# Reshaping a minibinder against a Nocardioides DUF7264 protein

We started with a 68-residue minibinder set against a DUF7264 domain-containing protein from Nocardioides, possibly a single domain of it.

Target: MSCSFSMGIDPEYVDLNLTTGADFTCTGELDQDFPAGSTLSLVFTTESPTSWAATITGPEAVWQVDKAAADTVPDGTGVRLVYVNGSTDQVWAAGKVRRHG

Starting binder: QRLRAVKKRHRMRFRTEGTTLELYILYDEDDRLVAIVFAARDERDGTSYYVVFFFDDDDDAAAAAAFR

Structure prediction before any mutation:
């Protein structure tokens, strides 16, 4: 397993690490329960936009993405961590995919 | 540039080997973003790294653009 964020090559970016041939799994834990109606997604900058929504339970956001889907995201693809609740729509992190393997 | 006062914060910790990756989301009294802080620790030497992004009142859309 690896959680997947790392400091980007540029100091203003945070990269997402994906390993070829492996499922993508990541758990994030907020310091309180997520408010009802929250979504937290990894959104990729592609012509046919792809996003991976976390499963939220209380304070935890969990990604479990099968390797068949995860392997389709190329190295260097732009990615954003996007929080949405009602009219709130915020980017919490942005960077690029760093693919290993 | 004038910084707005931080009234609330949330911390999100991403599970790795240990507690080396944290994201701080900082808000003003109107629940608008003031800053995002991403903190990472290099486990080899314990060095900590911080990235900080600041937002003006009208920068929610601009902040998204700045992360492209």
């Amino acid at each position: 397993m690896s959680c997947s964020f790392s400091m980007g090559i540029d100091p203003e970016y945070v990269d997402l690490n994906l390993t070829t041939g492996a499922d993508f799994t990541c758990t994030g834990e907020l310091d309180q329960d997520f408010p009802a109606g929250s979504t937290l997604s990894l959104v990729f900058t592609t012509e046919s936009p792809t996003s991976w929504a976390a499963t939220i339970t209380g304070p935890e956001a969990v990604w479990q993405v099968d390797k068949a889907a995860a392997d389709t995201v190329p190295d260097g693809t732009g990615v954003r961590l996007v929080y949405v609740n009602g009219s709130t729509d915020q980017v919490w992190a942005a960077g690029k995919v760093r693919r290993h393997g | 540039q004038r910084l707005r006062a931080v009234k609330k914060r949330h911390r999100m910790r991403f599970r790795t080997e240990g507690t080396t990756l944290e994201l701080y989301i900082l808000y003003d009294e109107d629940d608008r973003l003031v800053a995002i802080v991403f903190a990472a620790r290099d486990e080899r030497d314990g060095t900590s790294y911080y990235v900080v992004f600041f937002f003006d009142d009208d920068d929610d859309a601009a902040a998204a653009a700045a992360f492209r």

Nothing here was made or tested at the bench; every structure and binding effect was computed.

The binder's first strand ran alongside a target strand, with its Arg11 and Arg13 pairing backbone to backbone with the target's Asp31 and Glu29. Between and beside them, binder Met12 lay among target Leu30, Phe34 and Trp92, and binder Phe14 among target Phe5, Cys26 and Trp63. Further binder strands covered the target's Trp92 and Met7. This was our first working design, the best so far against which a step was judged.

## R13Q/I36L

Relative to the working design, R13Q/I36L made the predicted interaction neither stronger nor weaker. Binder Gln13 kept the backbone pairing with target Glu29, which needs no particular side chain. Binder Leu36 rested against target Trp92 as its isomer isoleucine had. We kept the starting design.

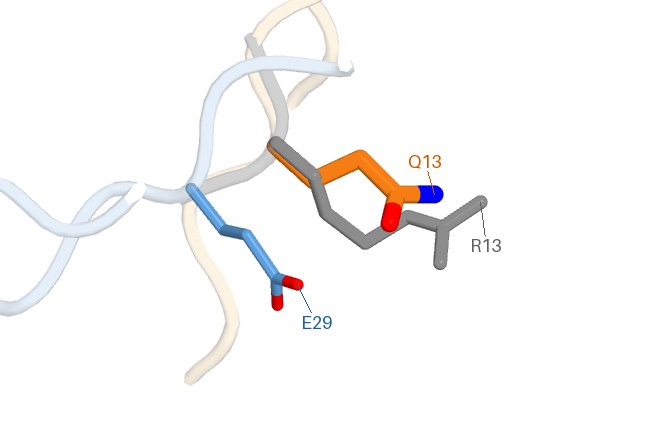
R13Q beside target Glu29, with the old side chain gray, the new one orange and target residues blue, as in all the close-ups. Here and below, any dashes link polar atoms that lie close in one sampled model; the description keeps to bonds found in a majority of the models.

## F14E/Y27G/F38Y

With F14E/Y27G/F38Y in place, the binder underperformed the working design in the prediction, and its position became uncertain. Glutamate put a charge where the binder's Phe14 had met target Phe5 and Trp63. Glycine removed the side chain that bonded to target Gln90, and tyrosine brought a hydroxyl toward target Met7 and Val14. Any of these could have hurt.

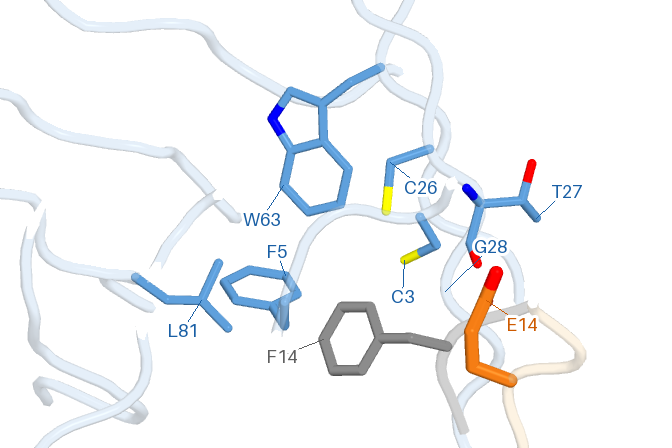
F14E, laid onto the earlier pose, among target Phe5, Cys26, Gly28 and Trp63.

## R15A/Y27H/V51I

When R15A/Y27H/V51I was introduced, predicted binding stayed about the same. Binder position 15 only grazed target Thr27 either way. His27 preserved the binder's hydrogen bond to target Gln90, and Ile51 covered target Met7 and Pro11 as valine had. The starting design stayed.

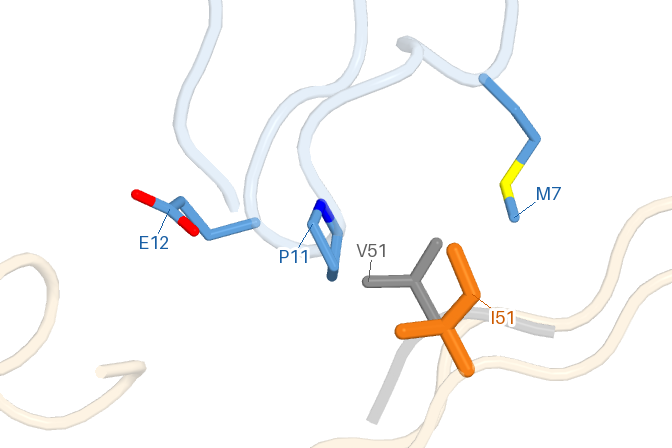
V51I near target Met7, Pro11 and Glu12.

## M12K/I25W/Y27R/A64D

Had M12K/I25W/Y27R/A64D been adopted, the target would have been held more weakly, by the prediction. The binder could not be placed reliably. Lysine at its position 12 would face the greasy target Leu30, Phe34 and Leu40, and tryptophan at 25 might crowd target Trp92. Both were plausible costs, though neither was tested alone.

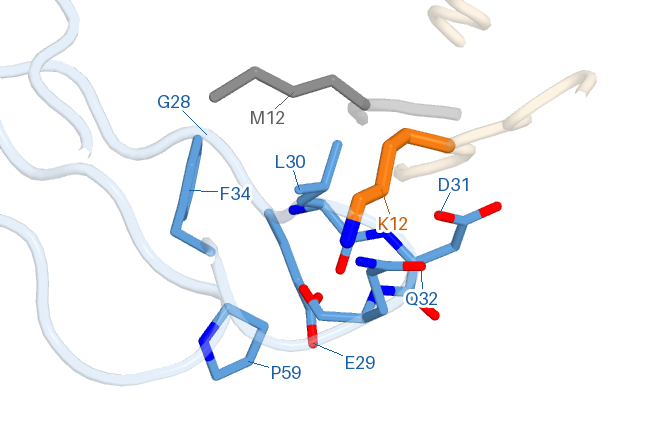
M12K, laid onto the earlier pose, near target Gly28, Leu30 and Phe34.

## A40L/F53N

A40L/F53N made the predicted interaction stronger. The binder's Ala40 had touched target Met7, and the longer leucine reached Ser6 as well, probably filling space alanine had left. Binder Asn53 largely gave up the phenylalanine's contact with target Glu12, an acidic partner with little obvious need for a greasy ring. The pair became part of the working design.

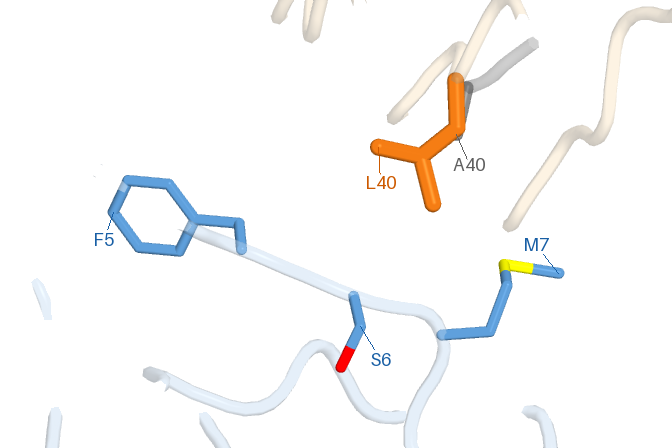
A40L beside target Phe5, Ser6 and Met7.

## T16Y/Y50M

Carrying T16Y/Y50M, the binder was predicted to underperform the working design, and it found no dependable pose. Its Thr16 had sat against target Cys3 and Ser4, while its Tyr50 only brushed target Met7. A large ring replacing the small threonine was the likelier difficulty.

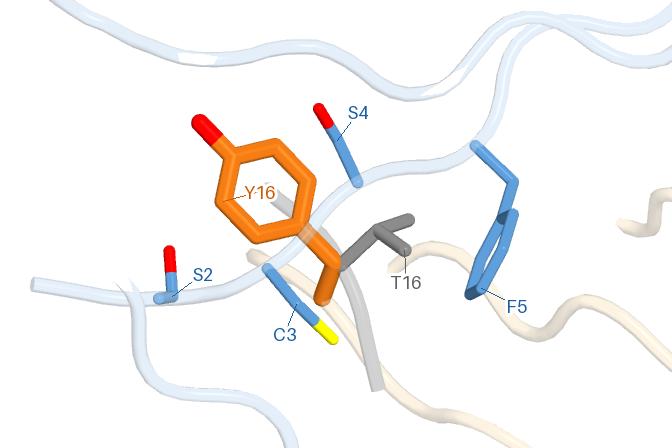
T16Y next to target Ser2, Cys3, Ser4 and Phe5.

## R13H/L23Y/L40F/F67M

Once R13H/L23Y/L40F/F67M was introduced, predicted binding weakened greatly, leaving no trustworthy placement. Binder Leu23 had lain just within reach of target Leu81 and Trp92, and binder Leu40 against target Ser6 and Met7. Aromatic rings at both may have overfilled the interface, but the other changes could not be excluded.

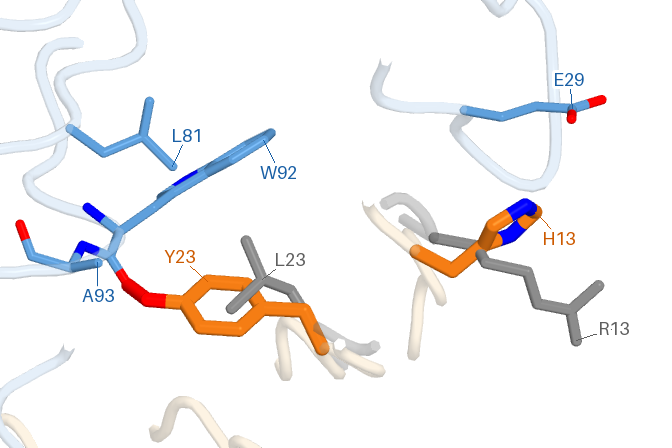
L23Y and R13H with target Glu29, Leu81, Trp92 and Ala93.

## F14Q/T16I/F55V/F67W

With F14Q/T16I/F55V/F67W, the target was expected to be held far more weakly, and the pose was unresolved. The binder's Phe55 and Phe67 had contributed little contact, whereas its Phe14 had nestled among target Phe5, Cys26, Gly28 and Trp63. A polar amide seemed a poor substitute there, although the neighbouring Thr16 had changed too.

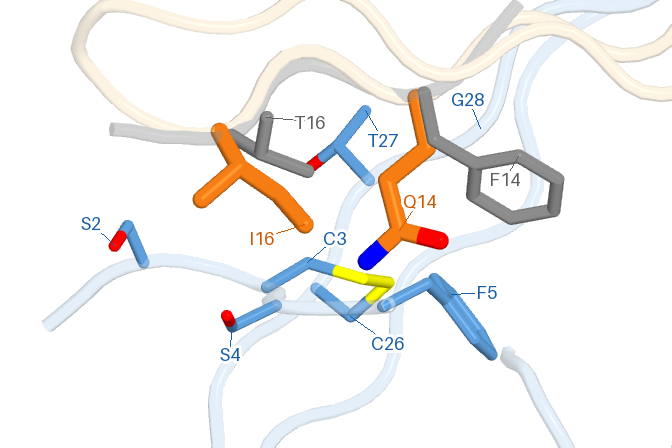
F14Q and T16I, laid onto the earlier pose, near target Cys3, Phe5, Cys26 and Gly28.

## R13E/E17F/L33F/V51A

Relative to the working design, R13E/E17F/L33F/V51A made the modelled interaction weaker. Binder Glu13 still paired with the backbone of target Glu29, but now set like charges together, a possible penalty. Binder Ala51 lost valine's contacts with target Met7 and Glu12, while Phe17 remained peripheral and Phe33 stayed against target Gln90. The contacts did not single out a cause.

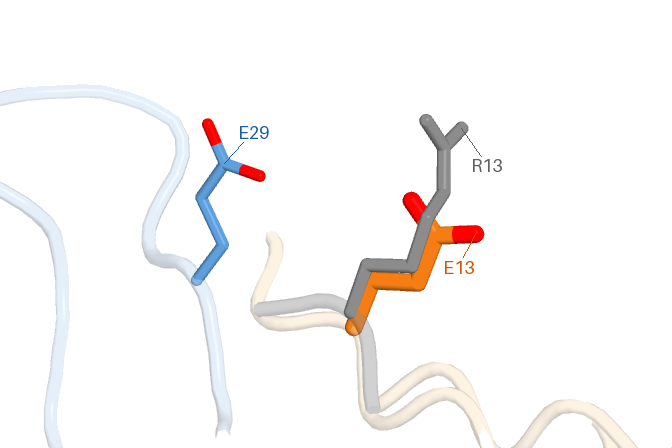
R13E beside target Glu29.

## F14Y/E17M/R68Q

With F14Y/E17M/R68Q in place, the binder fell far short of the working design in the prediction and had no reliable pose. Its Glu17 and Arg68 had hardly engaged the target, so suspicion fell on position 14. Even an added hydroxyl may have been too bulky or polar beside target Phe5 and Trp63.

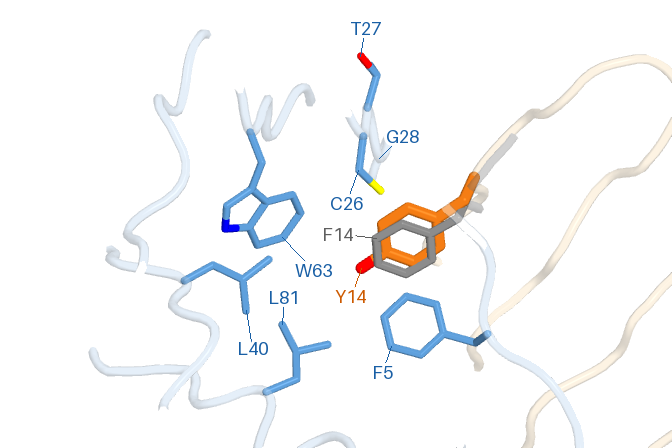
F14Y among target Phe5, Cys26, Trp63 and Leu81.

## K8R/H10L

When K8R/H10L was introduced, predicted binding improved. Binder position 8 made no lasting contact before or after. At binder position 10, leucine gave up histidine's hydrogen bond to target Gln32 but still leaned against it, and now reached target Trp92. Covering that ring was apparently worth more than the bond. Both changes were carried forward.

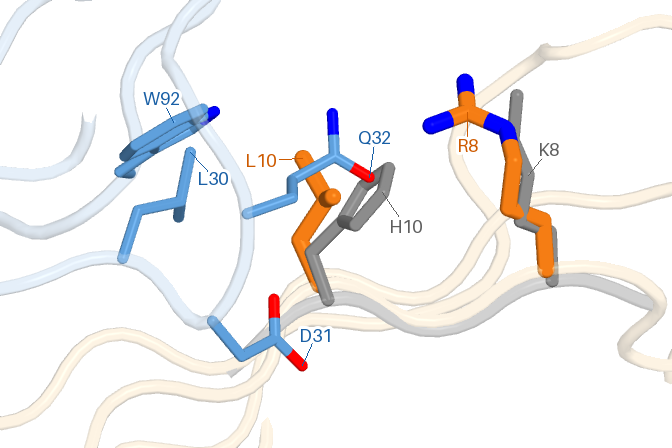
H10L and K8R with target Leu30, Asp31, Gln32 and Trp92.

## M12L/T19Q/Y49D

With M12L/T19Q/Y49D adopted, the target was predicted to be held more tightly. Binder Leu12 kept target Gly28, Leu30 and Trp92, trading Phe34 and Leu40 for Glu29. Where the binder's Thr19 had made no stable contact, the longer glutamine reached target Ser4 and Phe5 and hydrogen-bonded to the latter's backbone. Binder Asp49 still met target Met7. The new bond was an appealing explanation, though not an isolated one, and this became the working design.

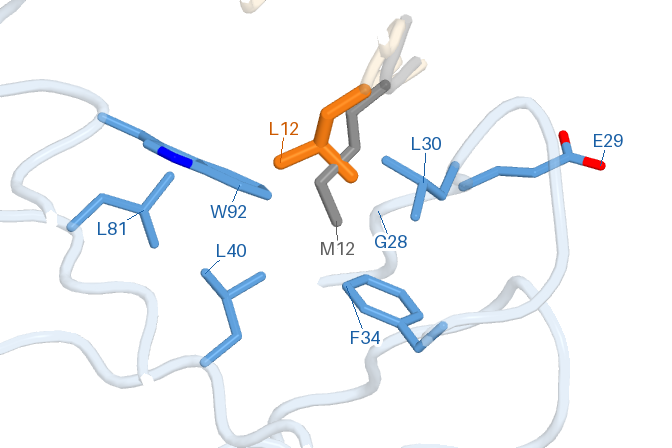
M12L among target Gly28, Glu29, Leu30, Phe34 and Trp92.

## R11K/T16I

R11K/T16I made the predicted interaction weaker than the working design's. Binder Lys11 reproduced arginine's contacts with target Asp31. Binder Ile16, lacking a hydroxyl, lost threonine's hydrogen bond to the backbone of target Cys3 and lay against Ser4 and Phe5 instead. The bond from binder Gln19 also disappeared, which pointed to position 16 as the likelier cause.

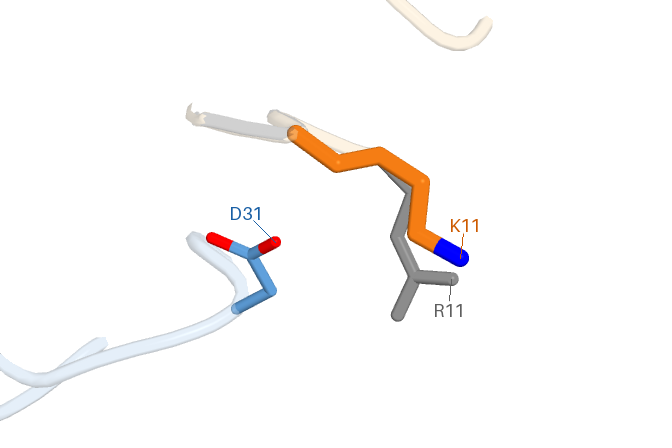
R11K beside target Asp31.

## R11K/I25R

Bearing R11K/I25R, the binder was predicted to underperform the working design by a wide margin, with no credible placement. Lysine at 11 had preserved its contacts in the previous step, so I25R was the stronger suspect. It put a long, charged side chain where the binder's isoleucine had fitted against target Trp92.

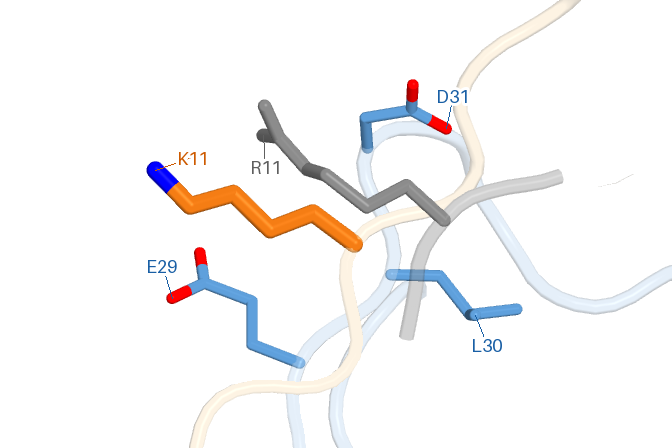
R11K near target Glu29, Leu30 and Asp31.

## R9K/L10F/Q19H

When R9K/L10F/Q19H was introduced, computed binding stayed about the same. Binder Lys9 kept arginine's salt bridge to target Asp31, and binder Phe10 added contacts with target Leu30 and Pro35. Binder His19, however, lost glutamine's hold on target Ser4 and Phe5. Gains and losses may have cancelled, and the working design stood.

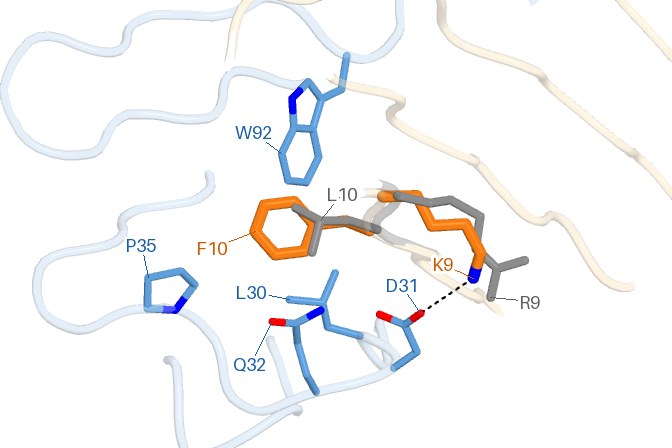
L10F and R9K with target Leu30, Asp31, Gln32, Pro35 and Trp92.

## L10H/L12M

Had L10H/L12M been adopted, the modelled hold on the target would have been weaker. These changes restored the starting residues, and the pose shifted. Binder His10 hydrogen-bonded to target Asp31 and Gln32, and binder Arg15 gained backbone pairing. But neither His10 nor Met12 touched target Trp92, and the binder's Arg9 salt bridge was lost. More hydrogen bonds apparently did not make up for that.

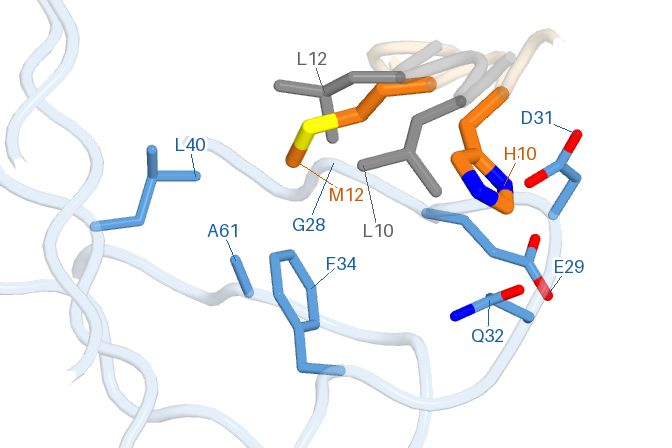
L12M and L10H with target Gly28, Glu29, Asp31, Gln32 and Phe34.

## Y27K/V51A/A61L/A65V

Relative to the working design, Y27K/V51A/A61L/A65V made the predicted interaction far stronger. Binder Lys27 kept the hydrogen bond to target Gln90. Nearby, the binder's Asp31 gained bonds to target Thr88 and Gln90, and its Leu33 reached target Trp92, perhaps because tyrosine's ring had gone. Binder Leu61 newly met target Glu12, Val65 and Ala51 made only light contact, and Phe67 left target Val91 and Ala94. V51A had also appeared in a weaker variant, so the credit belonged to the combination, which we kept.

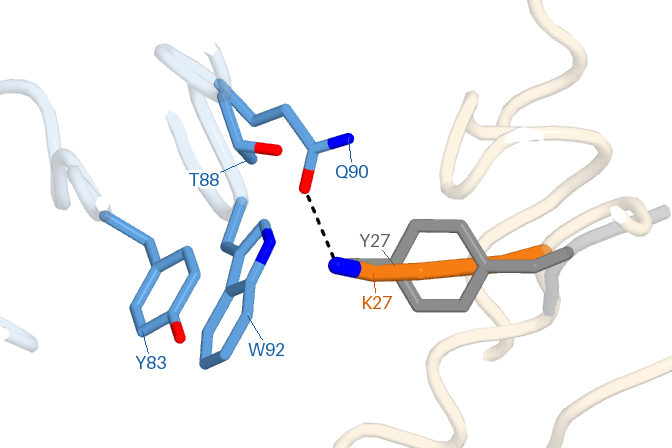
Y27K near target Tyr83, Thr88, Gln90 and Trp92.

## The resulting design

The best design overall combined A40L/F53N, K8R/H10L, M12L/T19Q/Y49D and Y27K/V51A/A61L/A65V. It was predicted to bind far better than the start, with a confidently modelled interface.

Final binder: QRLRAVKRRLRLRFRTEGQTLELYILKDEDDRLVAIVFALRDERDGTSDYAVNFFDDDDDLAAAVAFR

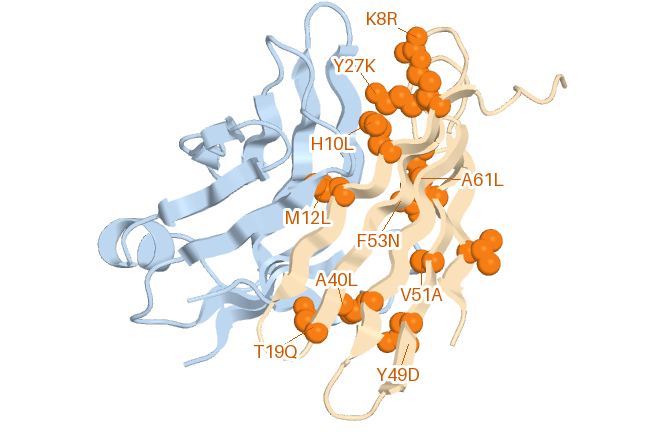
The whole final complex, with the target pale blue, the binder pale orange and side chains that differ from the start as orange spheres.

## What this target wants

The predictions favored a binder strand paired with the backbone of target Glu29 and Asp31, with hydrophobic side chains alternating along it: leucine or phenylalanine at binder position 10, leucine at 12 and phenylalanine at 14. They favored nonpolar cover for target Trp92, supplied also by binder Leu23, Ile25, Leu33 and Ile36, and leucine at binder position 40 over target Phe5, Ser6 and Met7.

Around this core, they favored polar side chains with partners in reach. Binder Thr16 and Gln19 bonded to the target backbone at Cys3 and Phe5, while binder Lys27 and Asp31 engaged the target around Gln90.

What to avoid was inferred from combined changes. Every variant that replaced binder Phe14 or Thr16 was predicted to bind worse, as were those with a positive charge at 12 or 25, glutamate at 13, or aromatic rings at 23 and 40.